The target is a thioesterase from an unclassified betaproteobacterium, possibly just one domain of the enzyme. The binding site combines the end of a helix with neighboring strands and loops, offering hydrophobic side chains, exposed backbone and several charges.

Target sequence: MSVETEIETYRGVVYPWQIDHMDHMNVQFYTACFDAATWHLFAALGMTPGYLKQNRRGMAAVEQRTLYKQELHAGALIRITSGLLEMKPKTIRFLHRMYDTESGAEVASTELVGVHHRHAQGGAVCARHRRAPCRRS

The starting design is an 81-residue minibinder: SFVRGLSMSMRRKIRKAAGKPLEEQMEFVREHPDLYEAFAEEMGINLSKAKPFFRELIRLFFQYLMDVLEEVEEEEEEEEQ

Computed backbone of the complex, before any changes:
Amino acid sequence: MSVETEIETYRGVVYPWQIDHMDHMNVQFYTACFDAATWHLFAALGMTPGYLKQNRRGMAAVEQRTLYKQELHAGALIRITSGLLEMKPKTIRFLHRMYDTESGAEVASTELVGVHHRHAQGGAVCARHRRAPCRRS
Amino acid sequence: SFVRGLSMSMRRKIRKAAGKPLEEQMEFVREHPDLYEAFAEEMGINLSKAKPFFRELIRLFFQYLMDVLEEVEEEEEEEEQ
Repeated sequence: MSVETEIETYRGVVYPWQIDHMDHMNVQFYTACFDAATWHLFAALGMTPGYLKQNRRGMAAVEQRTLYKQELHAGALIRITSGLLEMKPKTIRFLHRMYDTESGAEVASTELVGVHHRHAQGGAVCARHRRAPCRRS
Repeated sequence: SFVRGLSMSMRRKIRKAAGKPLEEQMEFVREHPDLYEAFAEEMGINLSKAKPFFRELIRLFFQYLMDVLEEVEEEEEEEEQ
């Protein structure tokens, strides 16, 4: 699968407190940046935190594969771009690529599968004799 | 899924369009906006906000339709046994 369109979903800097004793950014902060990018990707699709709450939808990552390609040091400027790989009724597969902004090098990438749940409304909607769904957006 | 309710004629049109270049797939979407909108609603996508992904969403729409059609048709075959 390939990604045709990627959008910028994060910009940041590597802070000194994110560095381990080997002078490299700790992997947990790569993950934190990717998590922020996920929220911005979903927002670009209209799936904002407010939208998900109002429509009783939840999102949970069920699969993530991260490649760490280059170390980052304090003061490095980073950006993340994101794209969509696959959509199925209950899942979305997407990709983030993290770059060192100065060099242009891709320093990490992660591919995720998220499962979204749509909570059924309390009242039944009769499909044979359709009644308008109740909307509160 | 809305795919289960599609006529055999529409299913054939979908399979034919899925094999076409993007521009012809875009024409299919223009001719059948209800299907594309149903896909977006099922996925939770706001089409007006997702315009930068328009070409990618067309590809994903056909991938979605073909995957779900395969599942629906397998289920229909099992029910006939």

The binder meets the site with helix 3, helix 4 and the loop between them. Its F53 nestles among target T5, I7, L41, L45 and L84, while its F39, M43, I45, L57 and L60 gather around target M87. Every structure here, and every verdict on whether binding rises, falls or holds, is computed rather than measured. Each mutant is built on and compared with the parent, meaning the best design so far.

Binder P52 sits in the loop and only grazes target T5 and I7. Does P52T cost us anything in binding?

Result: No cost; predicted binding holds. Threonine brushes the same residues just as lightly, so the proline ring seems dispensable. The starting design remains the parent.

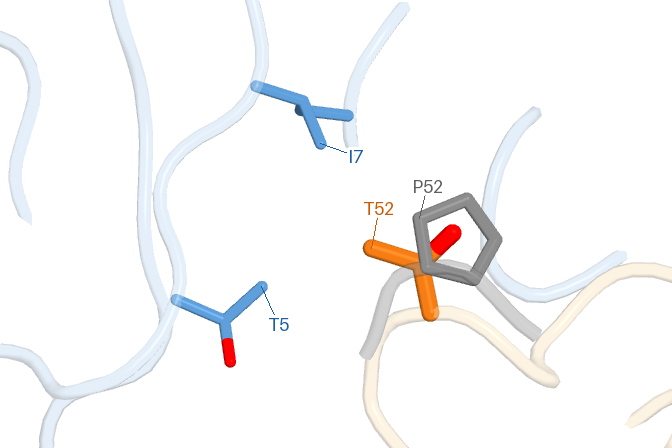
P52T beside target T5 and I7, with the old side chain in gray, the new one in orange and target residues in blue. The close-ups each come from a single predicted structure, whose polar contacts are dashed; the text counts only contacts that most of the models share.

On binder helix 4, L57 rests against target M87. Is L57F harmful or helpful?

Result: Harmful, according to the prediction. The mutant has no reliable modelled pose, so its contacts are unknown. Phenylalanine may be too bulky for a space that suits leucine, and we keep L57.

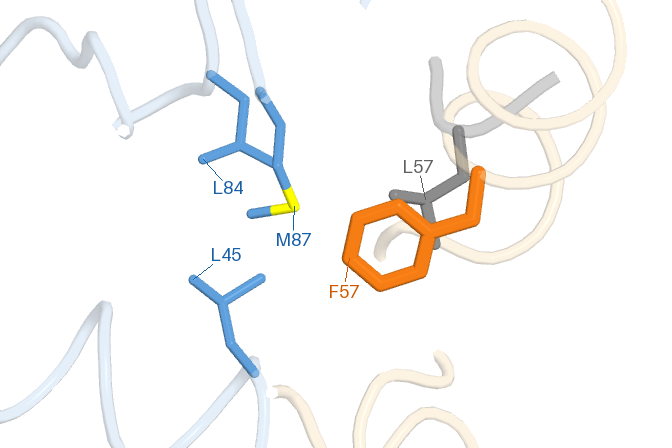
L57F with target L45, L84 and M87.

Binder R55, also on helix 4, lies against target E4 and forms a salt bridge with it. Claim: R55H and the parent bind about equally. True or false?

Result: True, they are predicted to bind about equally. Histidine hardly reaches E4, but a salt bridge appears between binder E41 and target R57. That may offset the loss, or the original bridge may be worth little. The parent is unchanged.

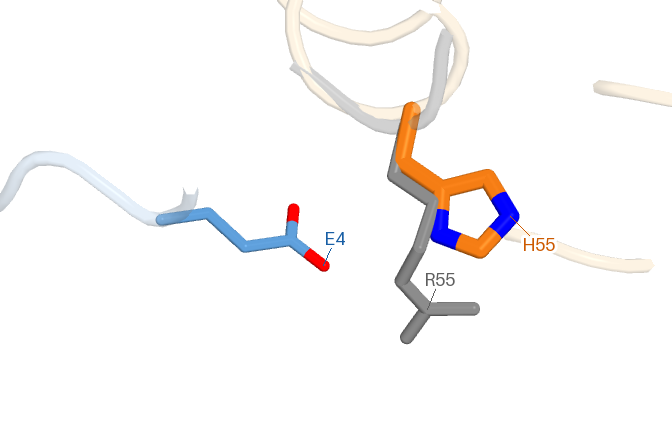
R55H with target E4.

Next door, binder E56 leans on target E4 and hydrogen-bonds to its backbone, although this puts like charges close together. Is E56L tolerated without loss of affinity?

Result: No, predicted affinity drops, and no trustworthy pose emerges. Leucine removes the repulsion, but its side chain cannot hydrogen-bond, which may matter more beside exposed target backbone. The mutation is dropped.

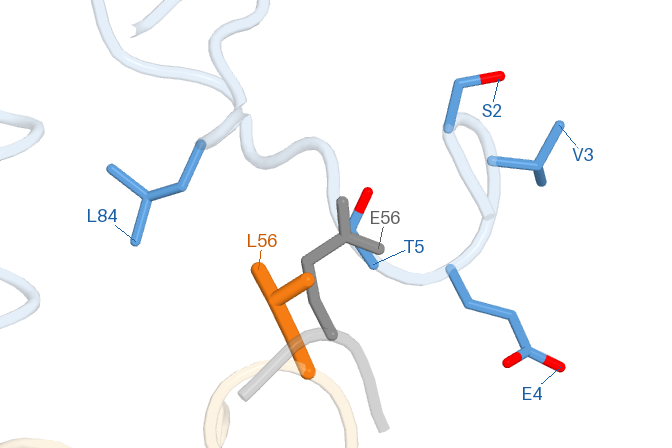
E56L with target S2, V3, E4, T5 and L84.

In binder helix 4, L57 contacts target M87, and R59 hydrogen-bonds to the backbone of target S2. Does L57F/R59T cost us any binding?

Result: Yes, computed binding weakens, and the mutant cannot be placed with confidence. L57F is already unfavorable alone, so R59T evidently fails to rescue it, but its own effect is unknown. Neither is kept.

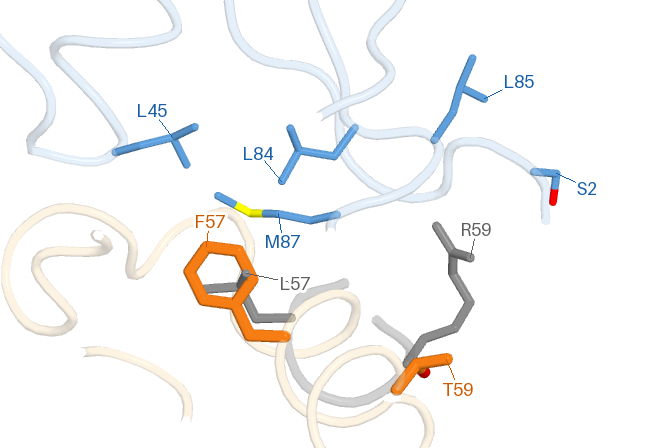
L57F/R59T with target S2, L45, L84, L85 and M87.

Farther along helix 4, binder Y64 lies across target K88 and P89. Is Y64V harmful or helpful?

Result: Neither, as far as the prediction can tell. Valine keeps only the P89 contact, and its neighbors adjust. Binder M43 leaves target M87 and K88, binder L60 trades target E86 for K88, and binder E56 meets target L84. These shifts may roughly cancel, and the parent stays.

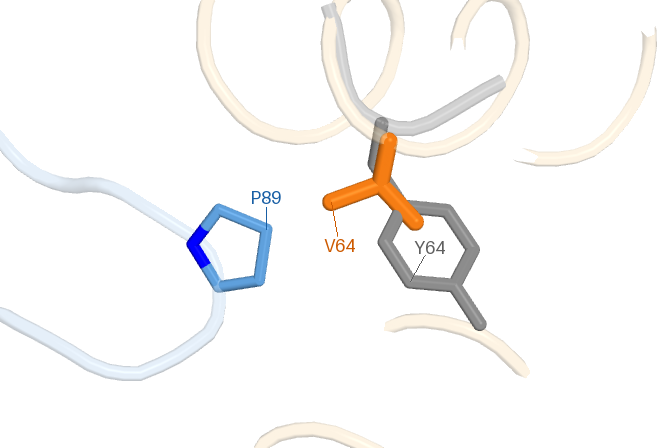
Y64V with target P89, the old binder overlaid on the new pose.

Y64W puts a larger ring in place of that same tyrosine over target K88 and P89. Claim: this mutant and the parent bind about equally. True or false?

Result: False; the mutant is predicted to bind worse and is set aside. There is no dependable pose to inspect, but since valine is tolerated, the position may accept shrinking more readily than growth.

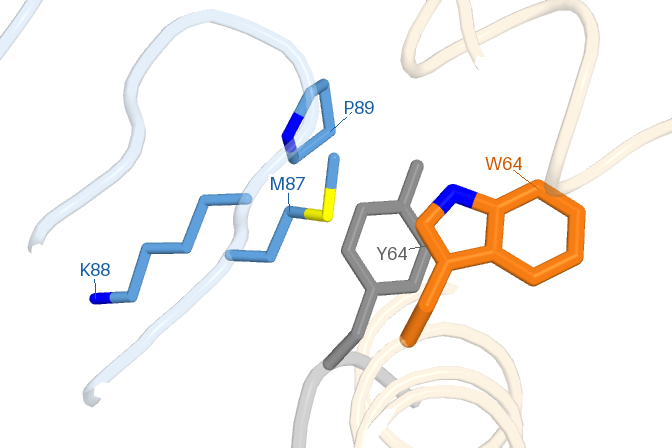
Y64W with target M87, K88 and P89.

Binder E42, on helix 3, skims target R57, P89 and H116, while binder L57 sits against target M87. Is E42A/L57I tolerated without loss of affinity?

Result: No, affinity is expected to fall, and the pose is uncertain. Isoleucine branches closer to the backbone than leucine and may fit poorly against M87, though losing the glutamate could also be responsible. Both mutations are left behind.

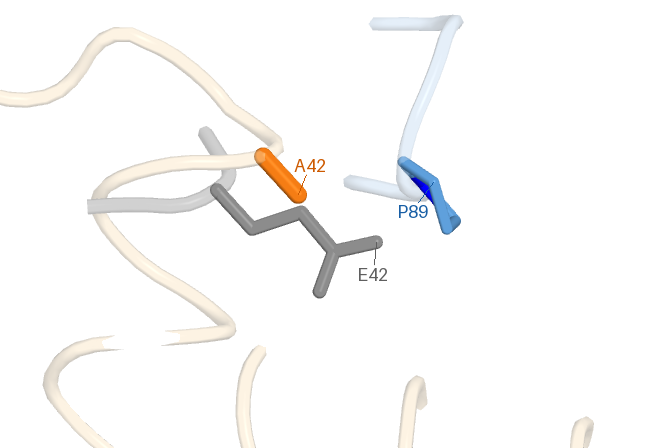
E42A with target P89.

In the binder loop, N46 makes a backbone-to-backbone hydrogen bond with target L45. Does N46Q cost us anything?

Result: No, it brings a large gain in predicted binding. Glutamine keeps that bond, adds a hydrogen bond to the backbone of target G46, and settles against target G46 and Y51. Binder E41 also gains a salt bridge to target R57. The extra methylene probably lets the amide reach a surface that asparagine falls short of. The N46Q mutant becomes the parent.

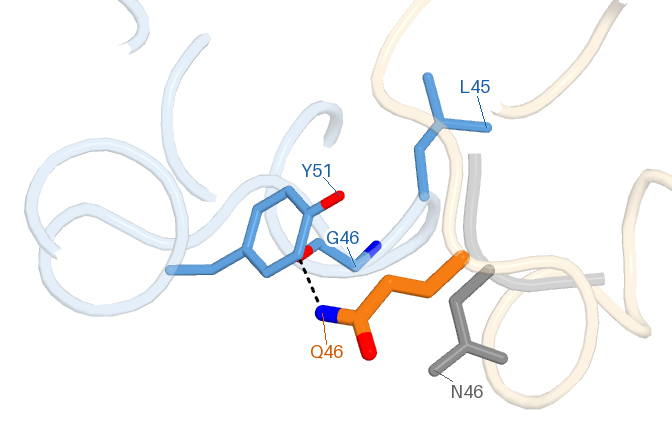
N46Q with target L45, G46 and Y51.

In this parent, E41 on helix 3 engages target R57 and R118 through both salt bridges and backbone hydrogen bonds. Is E41Q harmful or helpful?

Result: Apparently neither, with modelled binding about level. Glutamine retains only the backbone hydrogen bond to R57, and binder E42 picks up a similar bond to that arginine. The salt bridges seem to add little, perhaps because water competes for the charges. We stay with E41.

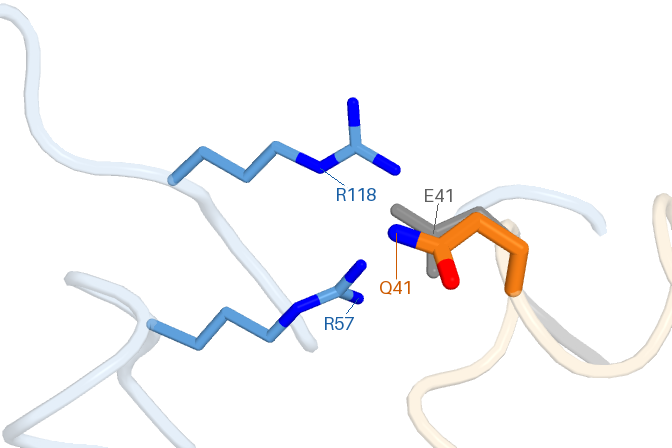
E41Q with target R57 and R118.

The binder's new loop residue, Q46, hydrogen-bonds with target L45 and G46 and touches Y51. Claim: Q46F and the parent bind about equally. True or false?

Result: False; predicted binding is far worse, with no convincing pose. A phenyl ring cannot replace the amide's hydrogen bond and may also crowd the end of the target helix. Q46 stays.

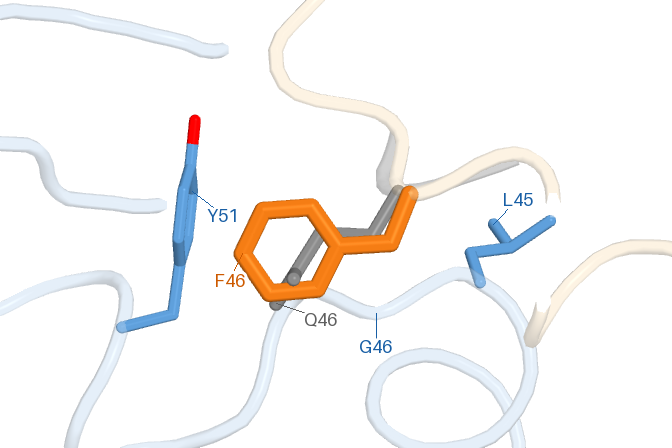
Q46F with target L45, G46 and Y51.

Binder A50, in the same loop, tucks against target L45. Is A50S tolerated without loss of affinity?

Result: No, computed affinity falls sharply. Serine still touches L45, but binder F39 and L57 both lose target M87, and binder E41 loses its salt bridge to target R57. New contacts, from binder M43 to target P89 and binder I45 to target L45, apparently fail to compensate. A hydroxyl may be unwelcome at this hydrophobic spot, unsettling the wider interface. We keep alanine.

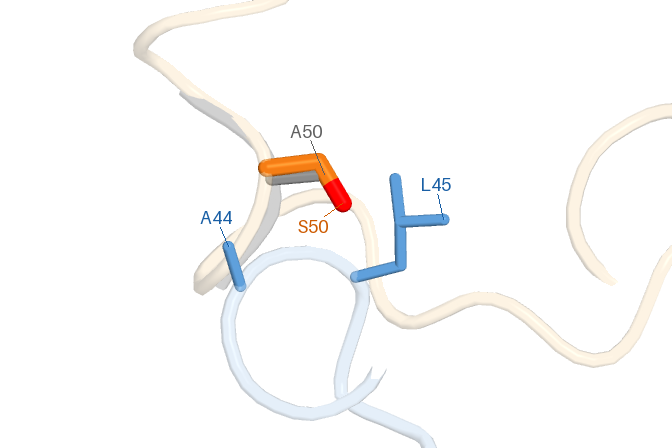
A50S with target A44 and L45.

Back at binder Q46, which contacts target L45, G46 and Y51, Q46A trims the side chain to a methyl group. Does that cost us binding?

Result: Yes, the predicted loss is large, and the pose is too uncertain to read. Alanine is unlikely to crowd anything, so the parent's advantage probably lies in glutamine's reach and hydrogen bonding. Glutamine is retained.

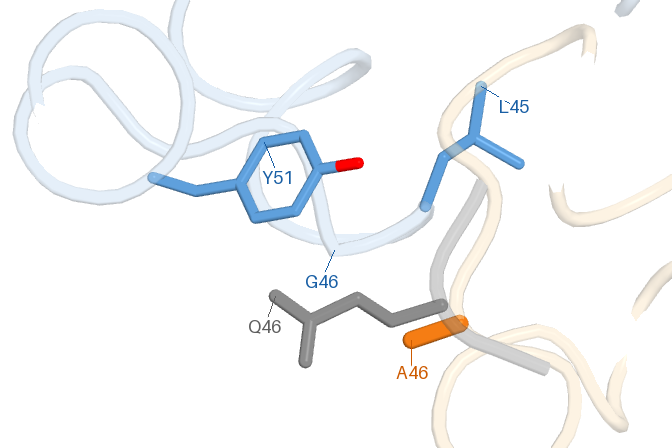
Q46A with target L45, G46 and Y51.

The binder loop still carries P52, in glancing contact with target T5 and I7. Is P52R harmful or helpful?

Result: Helpful, the prediction says. Arginine lies against target I7, making fuller contact than either proline or threonine. No salt bridge appears, so the benefit plausibly comes from the long hydrocarbon stretch of its side chain. P52R joins N46Q in the parent.

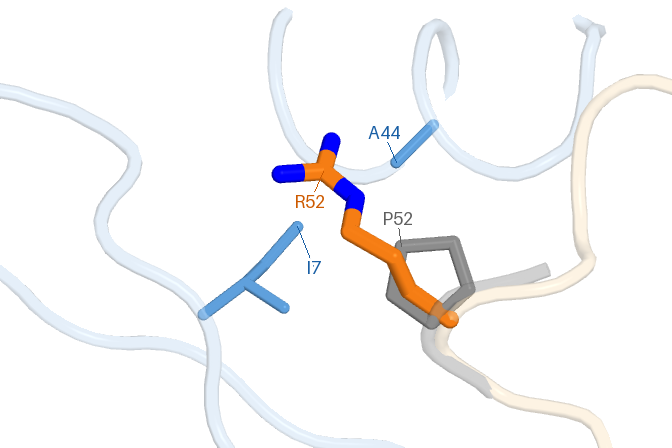
P52R with target I7 and A44.

On binder helix 4, E56 hydrogen-bonds to the backbone of target E4 and T5 while pressing against the like-charged E4. Binder D67 similarly sits near the negative charge of target E86. Claim: E56R/D67V and the parent bind about equally. True or false?

Result: False; the mutant is predicted to bind better. R56 hydrogen-bonds to a different stretch of target backbone, at L84 and L85, and V67 makes no lasting contact. Both mutations plausibly ease repulsion, and arginine, unlike the earlier leucine, can still hydrogen-bond through its side chain. Neither is tested alone, so the credit cannot be divided. Both enter the parent.

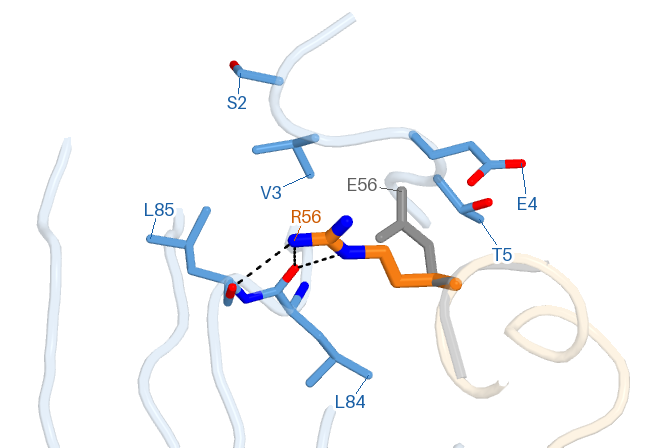
E56R with target S2, V3, E4, T5, L84 and L85.

Binder E37, on helix 3, has no consistent contact with the target. Is the charge reversal E37R tolerated without loss of affinity?

Result: Yes, with predicted affinity essentially unchanged. Arginine finds no steady partner either, probably because the position is too far from the target. A salt bridge appears between binder R59 and target E4 without evident benefit, and the mutation is not carried forward.

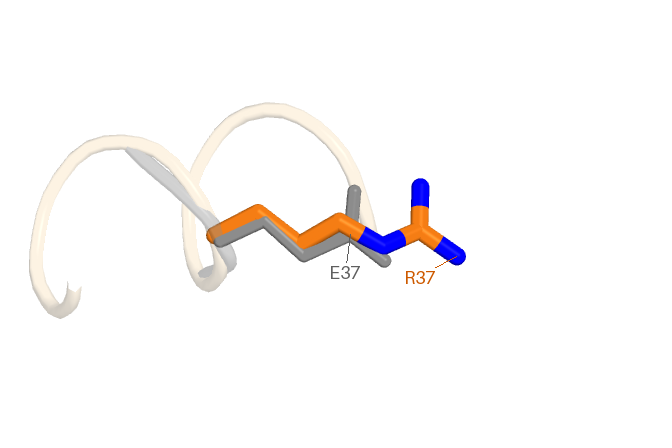
E37R, with no target residue near enough to draw.

The best design overall is N46Q/P52R/E56R/D67V. It is predicted to bind far better than the starting design, and its interface is modelled with confidence.

Its sequence: SFVRGLSMSMRRKIRKAAGKPLEEQMEFVREHPDLYEAFAEEMGIQLSKAKRFFRRLIRLFFQYLMVVLEEVEEEEEEEEQ

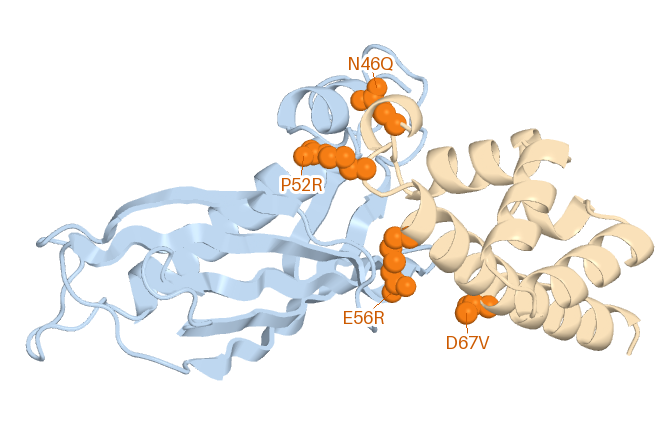
The final complex, with the target in pale blue, the binder in pale orange and the side chains changed by N46Q/P52R/E56R/D67V as orange spheres.

So what does this target want from a binder? The predictions favor a closely fitted hydrophobic center, with binder A50 against target L45, F53 in the adjoining patch, and F39, M43, I45, L57 and L60 around target M87. Of these, only positions 50 and 57 are probed by mutation, and they do best with alanine and leucine.

Around that center, they favor side chains with reach. Glutamine at binder position 46, meeting target G46 and Y51, is the clearest preference, and arginine at 52 helps, apparently by reaching target I7. Arginine at 56 together with valine at 67 is preferred to acidic residues facing target E4 and E86. Individual salt bridges from binder positions 41 and 55 look negotiable, and position 64 takes either tyrosine or valine.

The binder changes to avoid, on these predictions, are serine at 50, larger rings at 57 or 64, and side chains that cannot hydrogen-bond at 46 or 56, where the target offers its backbone.